The binder covers a patch on a glyoxalase-like domain-containing protein from Nocardia, made up of a short helix, the loop leading into it and the strands that follow. The patch mixes exposed aromatic and aliphatic groups with charges of both signs. The binder is a helical miniprotein of 92 residues. Every structure and every verdict on binding here is computed, and none is measured.

The target sequence is MQLKEIATPQDWADTYRELFGLPYVRVTSPGYVVLPLVESVAAVNTPEPLGALVLGEMTVRGIPGPVLVREHPPRRTFLAVFDGYPDLDRTARLDRQGVDIASHRSNVILPTGFGRHTHEGRWWARAPQRDESLPLLSEIVAAVERIAS

The starting binder is LFEFLSEEEKREVKKRFLKEQKERLKNLDEREKKFLKKWFKQALKVKDEKRRIALLKVVFKQFFRDSLDPDFDEIIDNFDESDFKALYKAVK

Here is the predicted structure of the unmutated complex.
Amino acid sequence: MQLKEIATPQDWADTYRELFGLPYVRVTSPGYVVLPLVESVAAVNTPEPLGALVLGEMTVRGIPGPVLVREHPPRRTFLAVFDGYPDLDRTARLDRQGVDIASHRSNVILPTGFGRHTHEGRWWARAPQRDESLPLLSEIVAAVERIAS
Amino acid sequence: LFEFLSEEEKREVKKRFLKEQKERLKNLDEREKKFLKKWFKQALKVKDEKRRIALLKVVFKQFFRDSLDPDFDEIIDNFDESDFKALYKAVK
């Protein structure tokens, strides 16, 4: 069973890098698996209710990519390829909706357990797939703006 | 939580936070510094004080957010304009 084969934080980090192509994933003390947001990797964080609607919009439009749920506080994290920040006015409007964009010098904690209620308080609303490309940040931001408008 | 601290405790927490963030700002690469300076100048052009401070918060949240600091948003939400200017001076 794959769950038994992915039992340790290090096994998860290796799986994320090798199978799912998430670069530089590593284990930190005290044992969290993190995706550092370096080079072209970025993330969009939303409140949970908004994020559920955004994931639905992405699904309808055929926009792929993994989506995390954070338990406390309830949020969704959309992994992306960084293609630029929206301008300051757009970023400020997103911030008023509880939406922030993470890149450079940030980390995303990845789940190390199957299903919900992991010790990290993270799980996949949409899991990464083998050889799946991350969507562009601008695609995710556009989806967020369409829903939040 | 920050909101339950005395005024003196709040001052000390903000001072320590400022010192830590100034060190992080010194380590930004030149592209990041250029982007930060551009947005900072744009925010300062806004005449309404409330909107100006809100924009300054957005600018610095973009470069400062650290998933390991649970009080980050609460502390930065209590910054005034002089606190943001002190952070900006660390960008060279």
């Amino acid at each position: 069973m794959q769950l038994k084969e992915i039992a340790t934080p290090q096994d998860w980090a290796d799986t994320y890098r090798e199978l799912f192509g998430l670069p530089y994933v590593r284990v930190t003390s005290p044992g969290y698996v993190v995706l550092p947001l370096v080079e072209s990797v970025a993330a969009v964080n939303t409140p949970e209710p908004l994020g559920a609607l955004v994931l639905g919009e992405m699904t309808v439009r055929g926009i792929p990519g993994p989506v995390l749920v954070r338990e406390h506080p309830p949020r969704r994290t959309f992994l992306a390829v960084f293609d630029g920040y929206p301008d300051l006015d757009r970023t400020a409007r997103l911030d008023r909706q509880g939406v922030d964009i993470a890149s450079h010098r940030s980390n995303v904690i990845l789940p190390t357990g199957f299903g919900r209620h992991t010790h990290e308080g993270r799980w996949w609303a949409r899991a990464p797939q083998r050889d799946e490309s991350l969507p562009l940040l601008s695609e995710i931001v556009a989806a967020v703006e369409r829903i939040a408008s | 939580l920050f909101e339950f601290l005395s005024e003196e405790e709040k001052r000390e927490v903000k001072k320590r936070f400022l010192k830590e963030q100034k060190e992080r700002l010194k380590n930004l690469d030149e592209r990041e510094k250029k982007f930060l300076k551009k947005w900072f100048k744009q925010a300062l052009k806004v005449k309404d004080e409330k909107r100006r401070i809100a924009l300054l918060k957005v600018v610095f949240k973009q470069f400062f957010r650290d998933s390991l600091d649970p009080d980050f948003d609460e502390i930065i939400d209590n910054f005034d304009e002089s606190d943001f200017k002190a952070l900006y001076k660390a960008v060279k």

At the outset, the binder's second helix lays Phe35 and Trp39 against the target's Tyr85, with Trp39 also reaching Leu88 and Thr91. Its third helix brings Leu55, Val58 and Val59 onto the target's helix and places Gln62 near Tyr85 and Ile101. Around these, the binder's Asn27, Arg31 and Glu32 meet the target's His104 and Arg105, and its Arg65 pairs with Asp100. Each trial makes one swap in the running best, which is initially this design.

Carrying Gln62 to Lys, the complex is predicted to be far less stable than the running best. The glutamine rests against the target's Tyr85 and hydrogen-bonds to the backbone of Ile101. With lysine, the binder cannot be placed reliably, so its new contacts are unknown. A longer, charged side chain plausibly suits this site less well than a neutral amide.

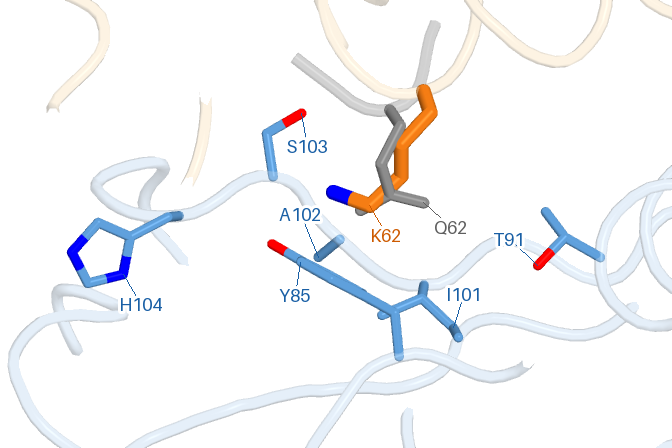
Gln62 to Lys, with the old side chain in gray, the new one in orange and target residues, including Tyr85 and Ile101, in blue. Here and below, any dashes link polar atoms that lie close in one sampled model; some don't hold up in repeat predictions, and the text doesn't count them.

Applied to the running best, Gln62 to Asn is expected to disfavor binding. Again the model settles on no dependable arrangement. Asparagine keeps the amide but is one methylene shorter, which suggests that reach matters for touching both Tyr85 and the Ile101 backbone on the target.

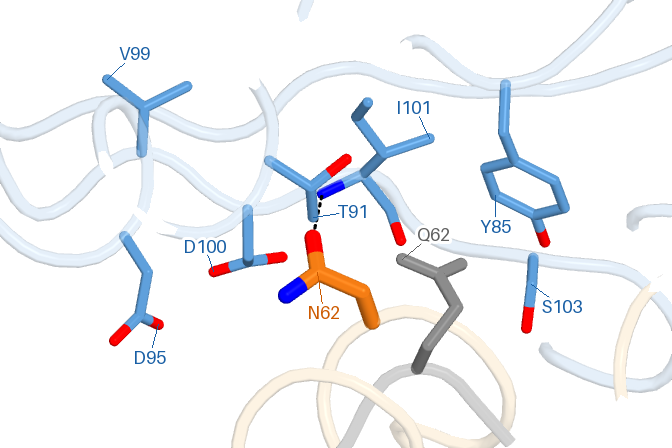
Gln62 to Asn, shown with the target's Tyr85, Thr91 and Ile101.

With Val58 to Trp, the binder is modelled to bind far more weakly than the running best. The valine sits against Thr91, Ala92 and Asp95 on the target's helix, while the tryptophan variant has no trustworthy placement. An indole is probably too bulky for a spot where two helices lie so close.

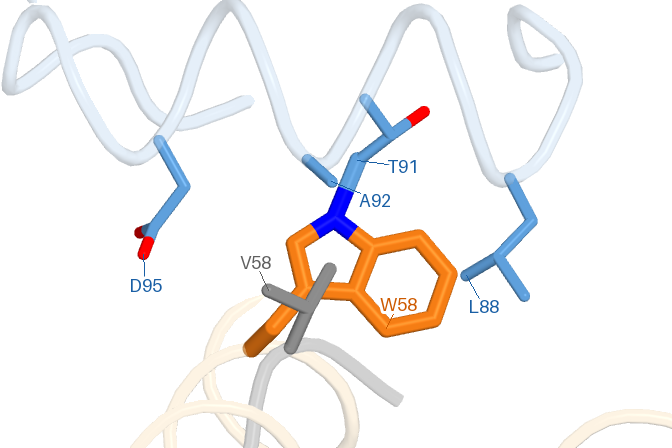
Val58 to Trp beside the target's Leu88, Thr91, Ala92 and Asp95.

The Arg24 to Ile variant is predicted to engage the target about as strongly as the running best does. The arginine, in the first helix, has no lasting target contact, and isoleucine only grazes the target's Arg105. Elsewhere, the binder's Trp39 gains contact with Asp87 and its Val58 with Leu88, while Gln62 loses its hydrogen bond to Ile101. These shifts may offset one another, and Arg24 stays.

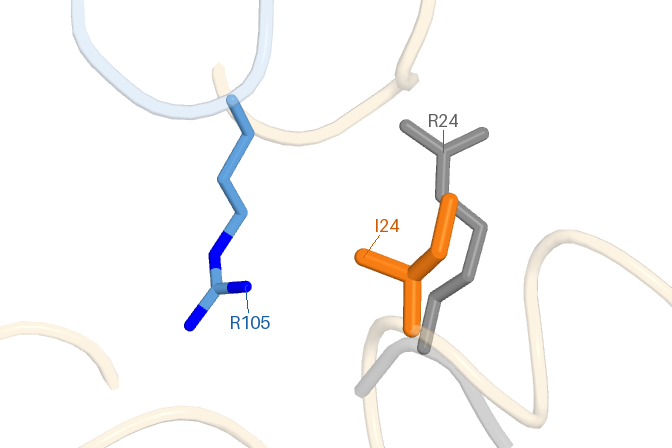
Arg24 to Ile, shown with the target's Arg105.

For Leu55 to Ala, the computed verdict on binding is a worsening. Leucine lies against the target's Leu88, which alanine scarcely reaches. The likely cost is the nonpolar surface that the longer side chain buries.

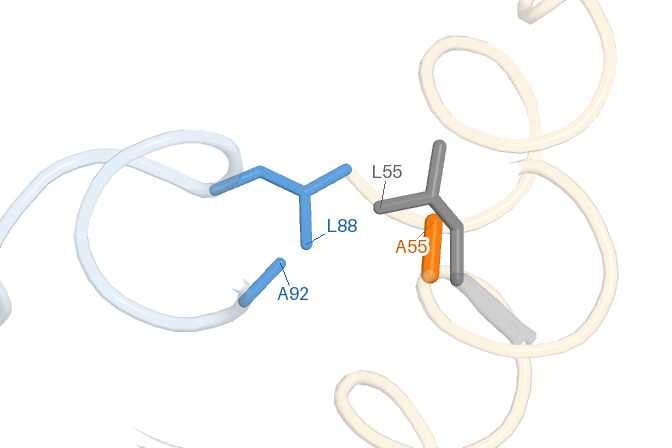
Leu55 to Ala, with the target's Leu88 and Ala92.

Carrying Leu55 to Gln, the modelled complex appears about as stable as the running best. Glutamine keeps the contact with the target's Leu88 and adds a hydrogen bond to Asp89, and the binder's Gln42 and Val58 also come against Leu88. Taken with the alanine result, this suggests that position 55 needs enough length to cover Leu88 but can accept a polar tip. Leucine is retained.

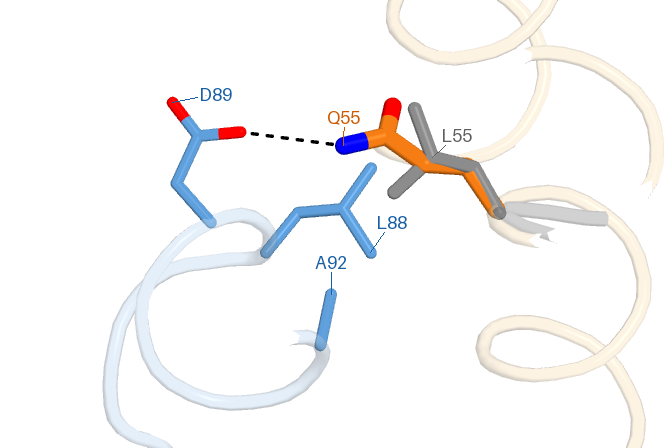
Leu55 to Gln, with the target's Leu88, Asp89 and Ala92.

Applied to the running best, Val58 to Ala is predicted to disfavor binding heavily. Valine's fit against the target's Thr91, Ala92 and Asp95 gives way to a complex whose geometry is uncertain. Since both a larger and a smaller residue fare badly, the position seems to call for a close match in size.

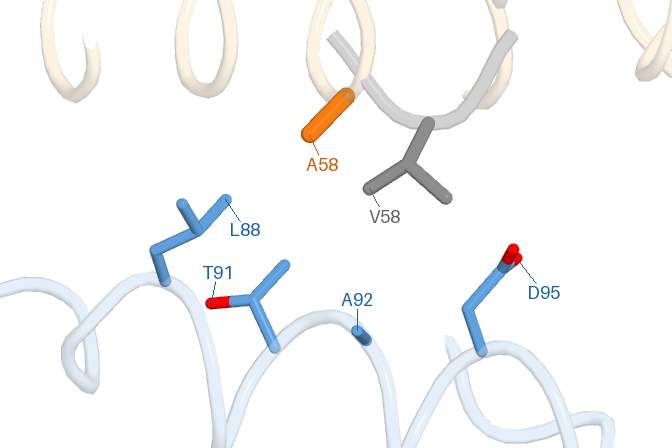
Val58 to Ala beside the target's Leu88, Thr91, Ala92 and Asp95.

With Ser67 to Ala, the binder is expected to bind about as strongly as the running best. This serine, in the loop after the third helix, just brushes the target's Asn107, and alanine makes no persistent contact. The hydroxyl apparently contributes little, and the swap is not kept.

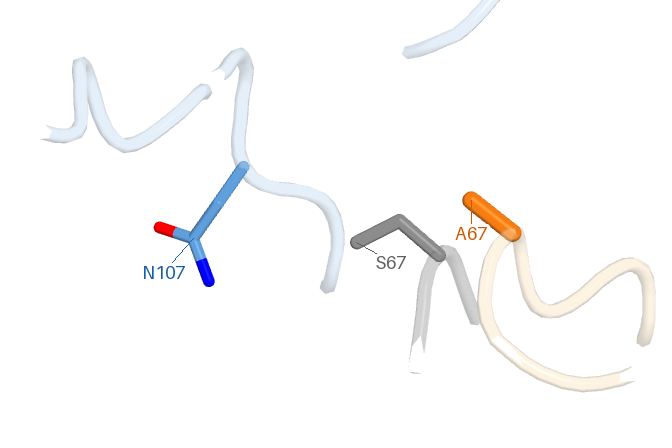
Ser67 to Ala near the target's Asn107.

The Ala43 to Gly variant is computed to engage the target far less strongly than the running best does. The alanine, in the second helix, has only a glancing contact with the target's Leu88, and the glycine variant cannot be positioned with any certainty. So light a contact hardly explains the loss. Glycine favors helices much less than alanine does and may unsettle the one that presents Phe35 and Trp39.

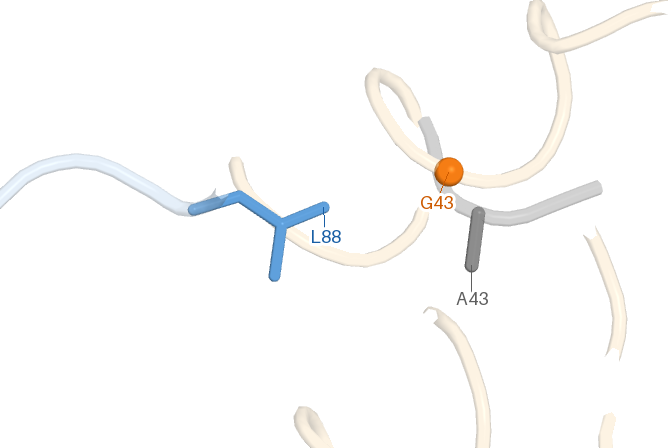
Ala43 to Gly, shown with the target's Leu88.

For Ala54 to Glu, the predicted verdict on binding is an improvement. Alanine at this point in the third helix makes no regular contact with the target, whereas glutamate forms a salt bridge with the target's Arg96. The gain probably comes from adding a complementary charge beside the nonpolar contacts. This design becomes the running best.

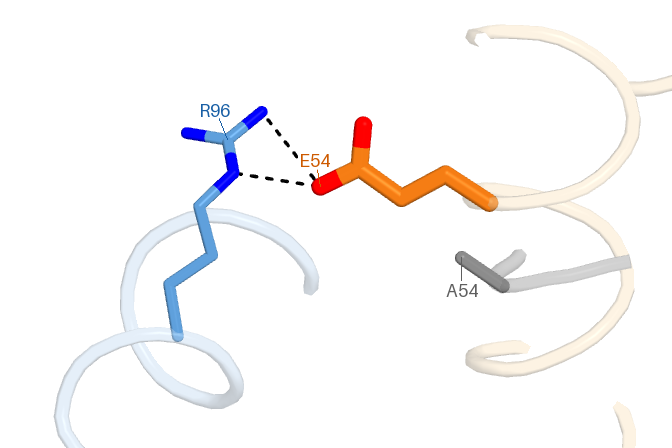
Ala54 to Glu, shown with the target's Arg96.

Carrying Arg65 to Lys, the modelled complex appears less stable than the new running best. In that design the binder's Arg65, just past the third helix, forms a salt bridge with the target's Asp95. Lysine instead lies against Asp100 and hydrogen-bonds to the Ile101 backbone. The charge is unchanged, so arginine's longer reach and broad guanidinium group may be what suit these acidic neighbors.

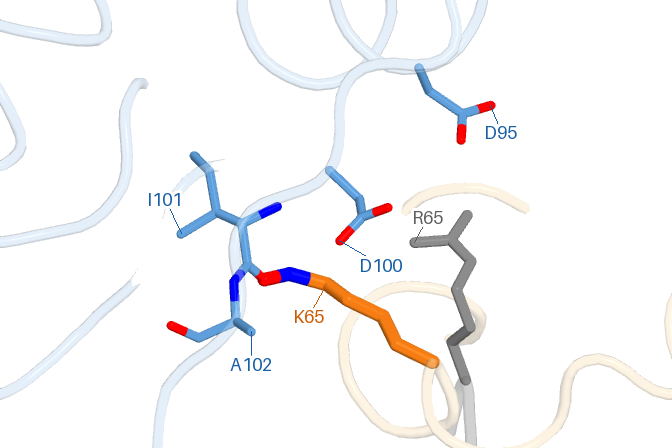
Arg65 to Lys among the target's Asp95, Asp100, Ile101 and Ala102.

Applied to the running best, Pro70 to Asp is predicted to be roughly neutral for binding. Neither residue at this binder loop position holds a contact with the target, so the added charge has no steady partner there. Proline stays.

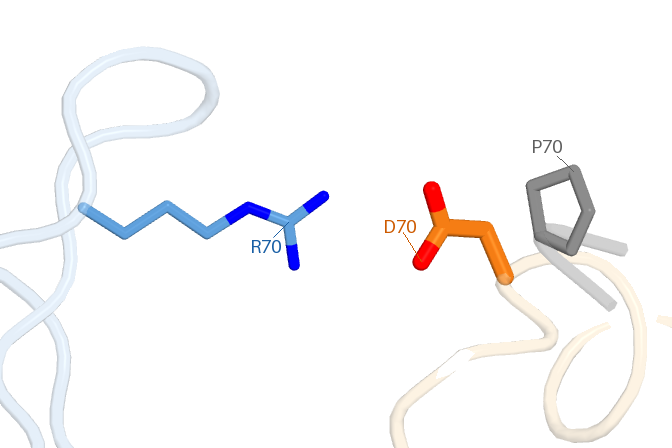
Pro70 to Asp in the binder, shown with the target's Arg70.

With Arg24 to Leu, the binder is computed to bind more weakly than the running best. Neither side chain makes a lasting contact with the target. Isoleucine, just as nonpolar, is tolerated here in the earlier design, so loss of charge alone is a poor explanation, and the contacts offer no better one.

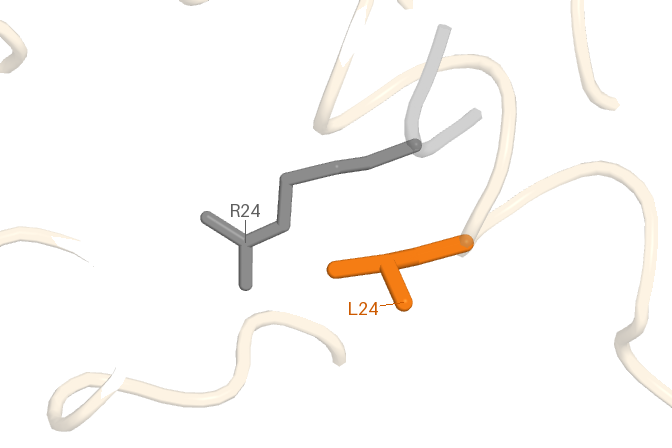
Arg24 to Leu, with no target residue close enough to be drawn.

The Gln62 to Glu variant is expected to engage the target far less strongly than the running best does. Glutamate keeps the hydrogen bond to the target's Ile101 backbone, but it trades Tyr85 for Thr91 and puts a negative charge close to Asp95. New contacts of the binder's Leu28 with Arg105 and Phe63 with His104 do not compensate. Because glutamate nearly matches glutamine in shape, repulsion is a likely cause. Together, the three swaps at position 62 point to a need for both neutrality and the right length.

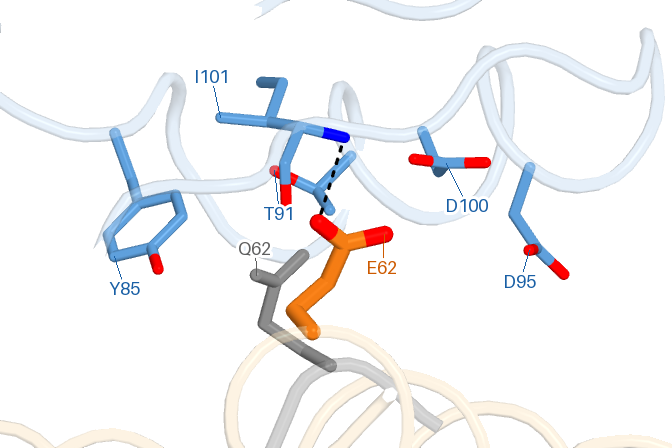
Gln62 to Glu among the target's Tyr85, Thr91, Asp95, Asp100 and Ile101.

For Phe64 to Leu, the computed verdict on binding is an improvement. Neither residue at this position in the third helix stays in contact with the target, but the neighboring Phe63 now rests on the target's Tyr85. The effect is presumably indirect, perhaps through a change in the binder's own packing. Leu64 joins Glu54 in the running best.

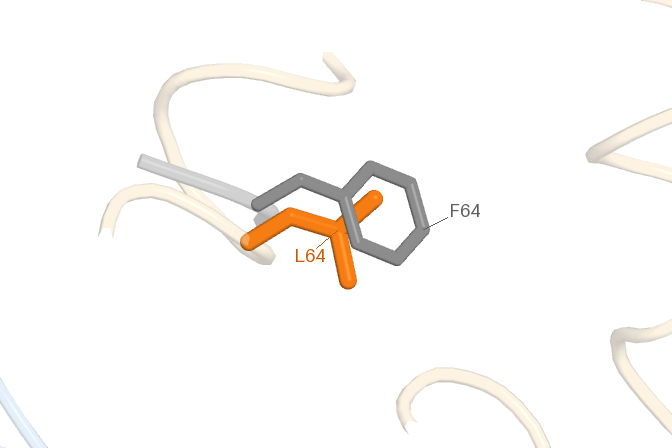
Phe64 to Leu, with no target residue near enough to be drawn.

Carrying Phe63 to Asn, the complex is predicted to be more stable than the running best. Asparagine gives up the phenylalanine's contact with the target's Tyr85 and makes no steady one of its own, while the binder's Glu32 gains a hydrogen bond to His104. Removing the ring may let the surrounding residues settle better. The result also cautions against crediting the previous gain to the Phe63 contact. Asn63 is carried forward.

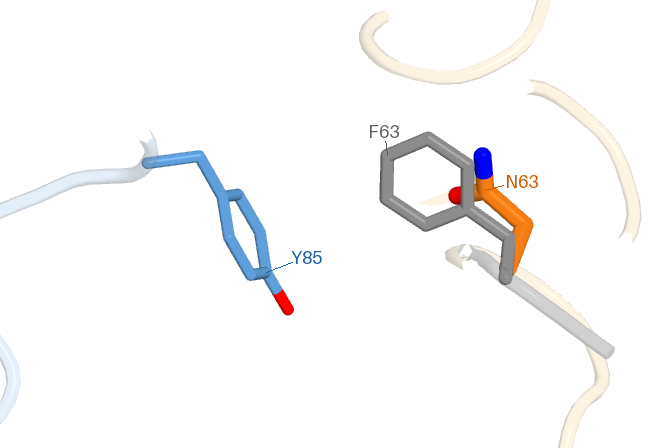
Phe63 to Asn, shown with the target's Tyr85.

Applied to the running best, Ser67 to Gly is expected to leave binding about the same. Serine skims the target's Ser106 and Asn107, and glycine has no consistent contact. As with alanine, losing so marginal a touch seems to cost little, and serine remains.

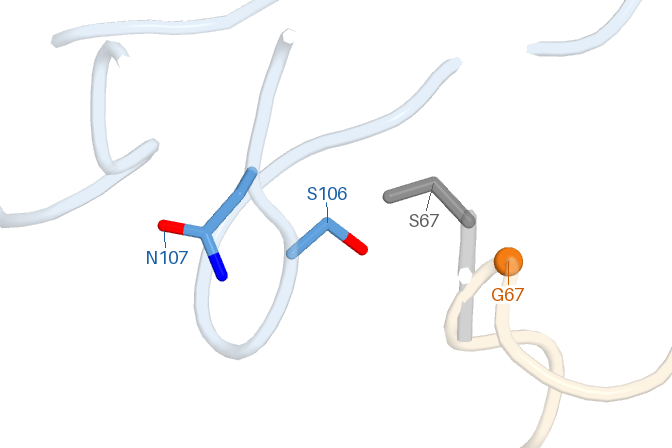
Ser67 to Gly near the target's Ser106 and Asn107.

The best design overall carries Ala54 to Glu, Phe63 to Asn and Phe64 to Leu. It is predicted to bind far better than the starting design, and its interface is modelled with confidence.

Its sequence is LFEFLSEEEKREVKKRFLKEQKERLKNLDEREKKFLKKWFKQALKVKDEKRRIELLKVVFKQNLRDSLDPDFDEIIDNFDESDFKALYKAVK

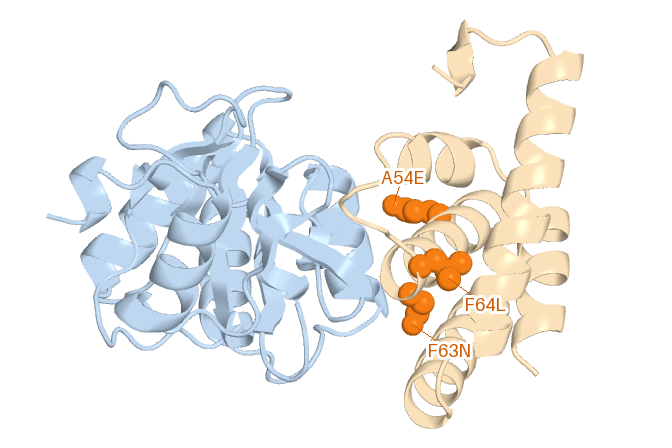
The whole final complex, with the target in pale blue, the binder in pale orange and the side chains that differ from the start as orange spheres.

The predictions favor a binder that covers the target's Tyr85 and the helical face running from Leu88 to Asp95. The binder's Phe35, Trp39 and Val59 supply aromatic and aliphatic cover, although no trial tests them. Position 58 does best with compact valine, and position 55 needs a side chain long enough to lie on Leu88, with leucine and glutamine both serving. Position 62 favors glutamine, a neutral amide that reaches both Tyr85 and the Ile101 backbone.

Around this center, the models favor complementary charge, with glutamate at 54 facing the target's Arg96 and arginine at 65 near Asp95 and Asp100. The best design also pairs its Glu32 with His104 and Arg105, Arg51 with Asp89 and Lys61 with Asp95. These pairs are untested, and Arg51 also sits near the like charge of Arg96. Asparagine at 63 and leucine at 64 are preferred to phenylalanine without holding the target themselves, while loop positions 67 and 70 tolerate the swaps tried. The predictions argue against a much larger or smaller residue at 58, a charged or shortened one at 62, alanine at 55, lysine at 65, leucine at 24 and glycine at 43 in the second helix.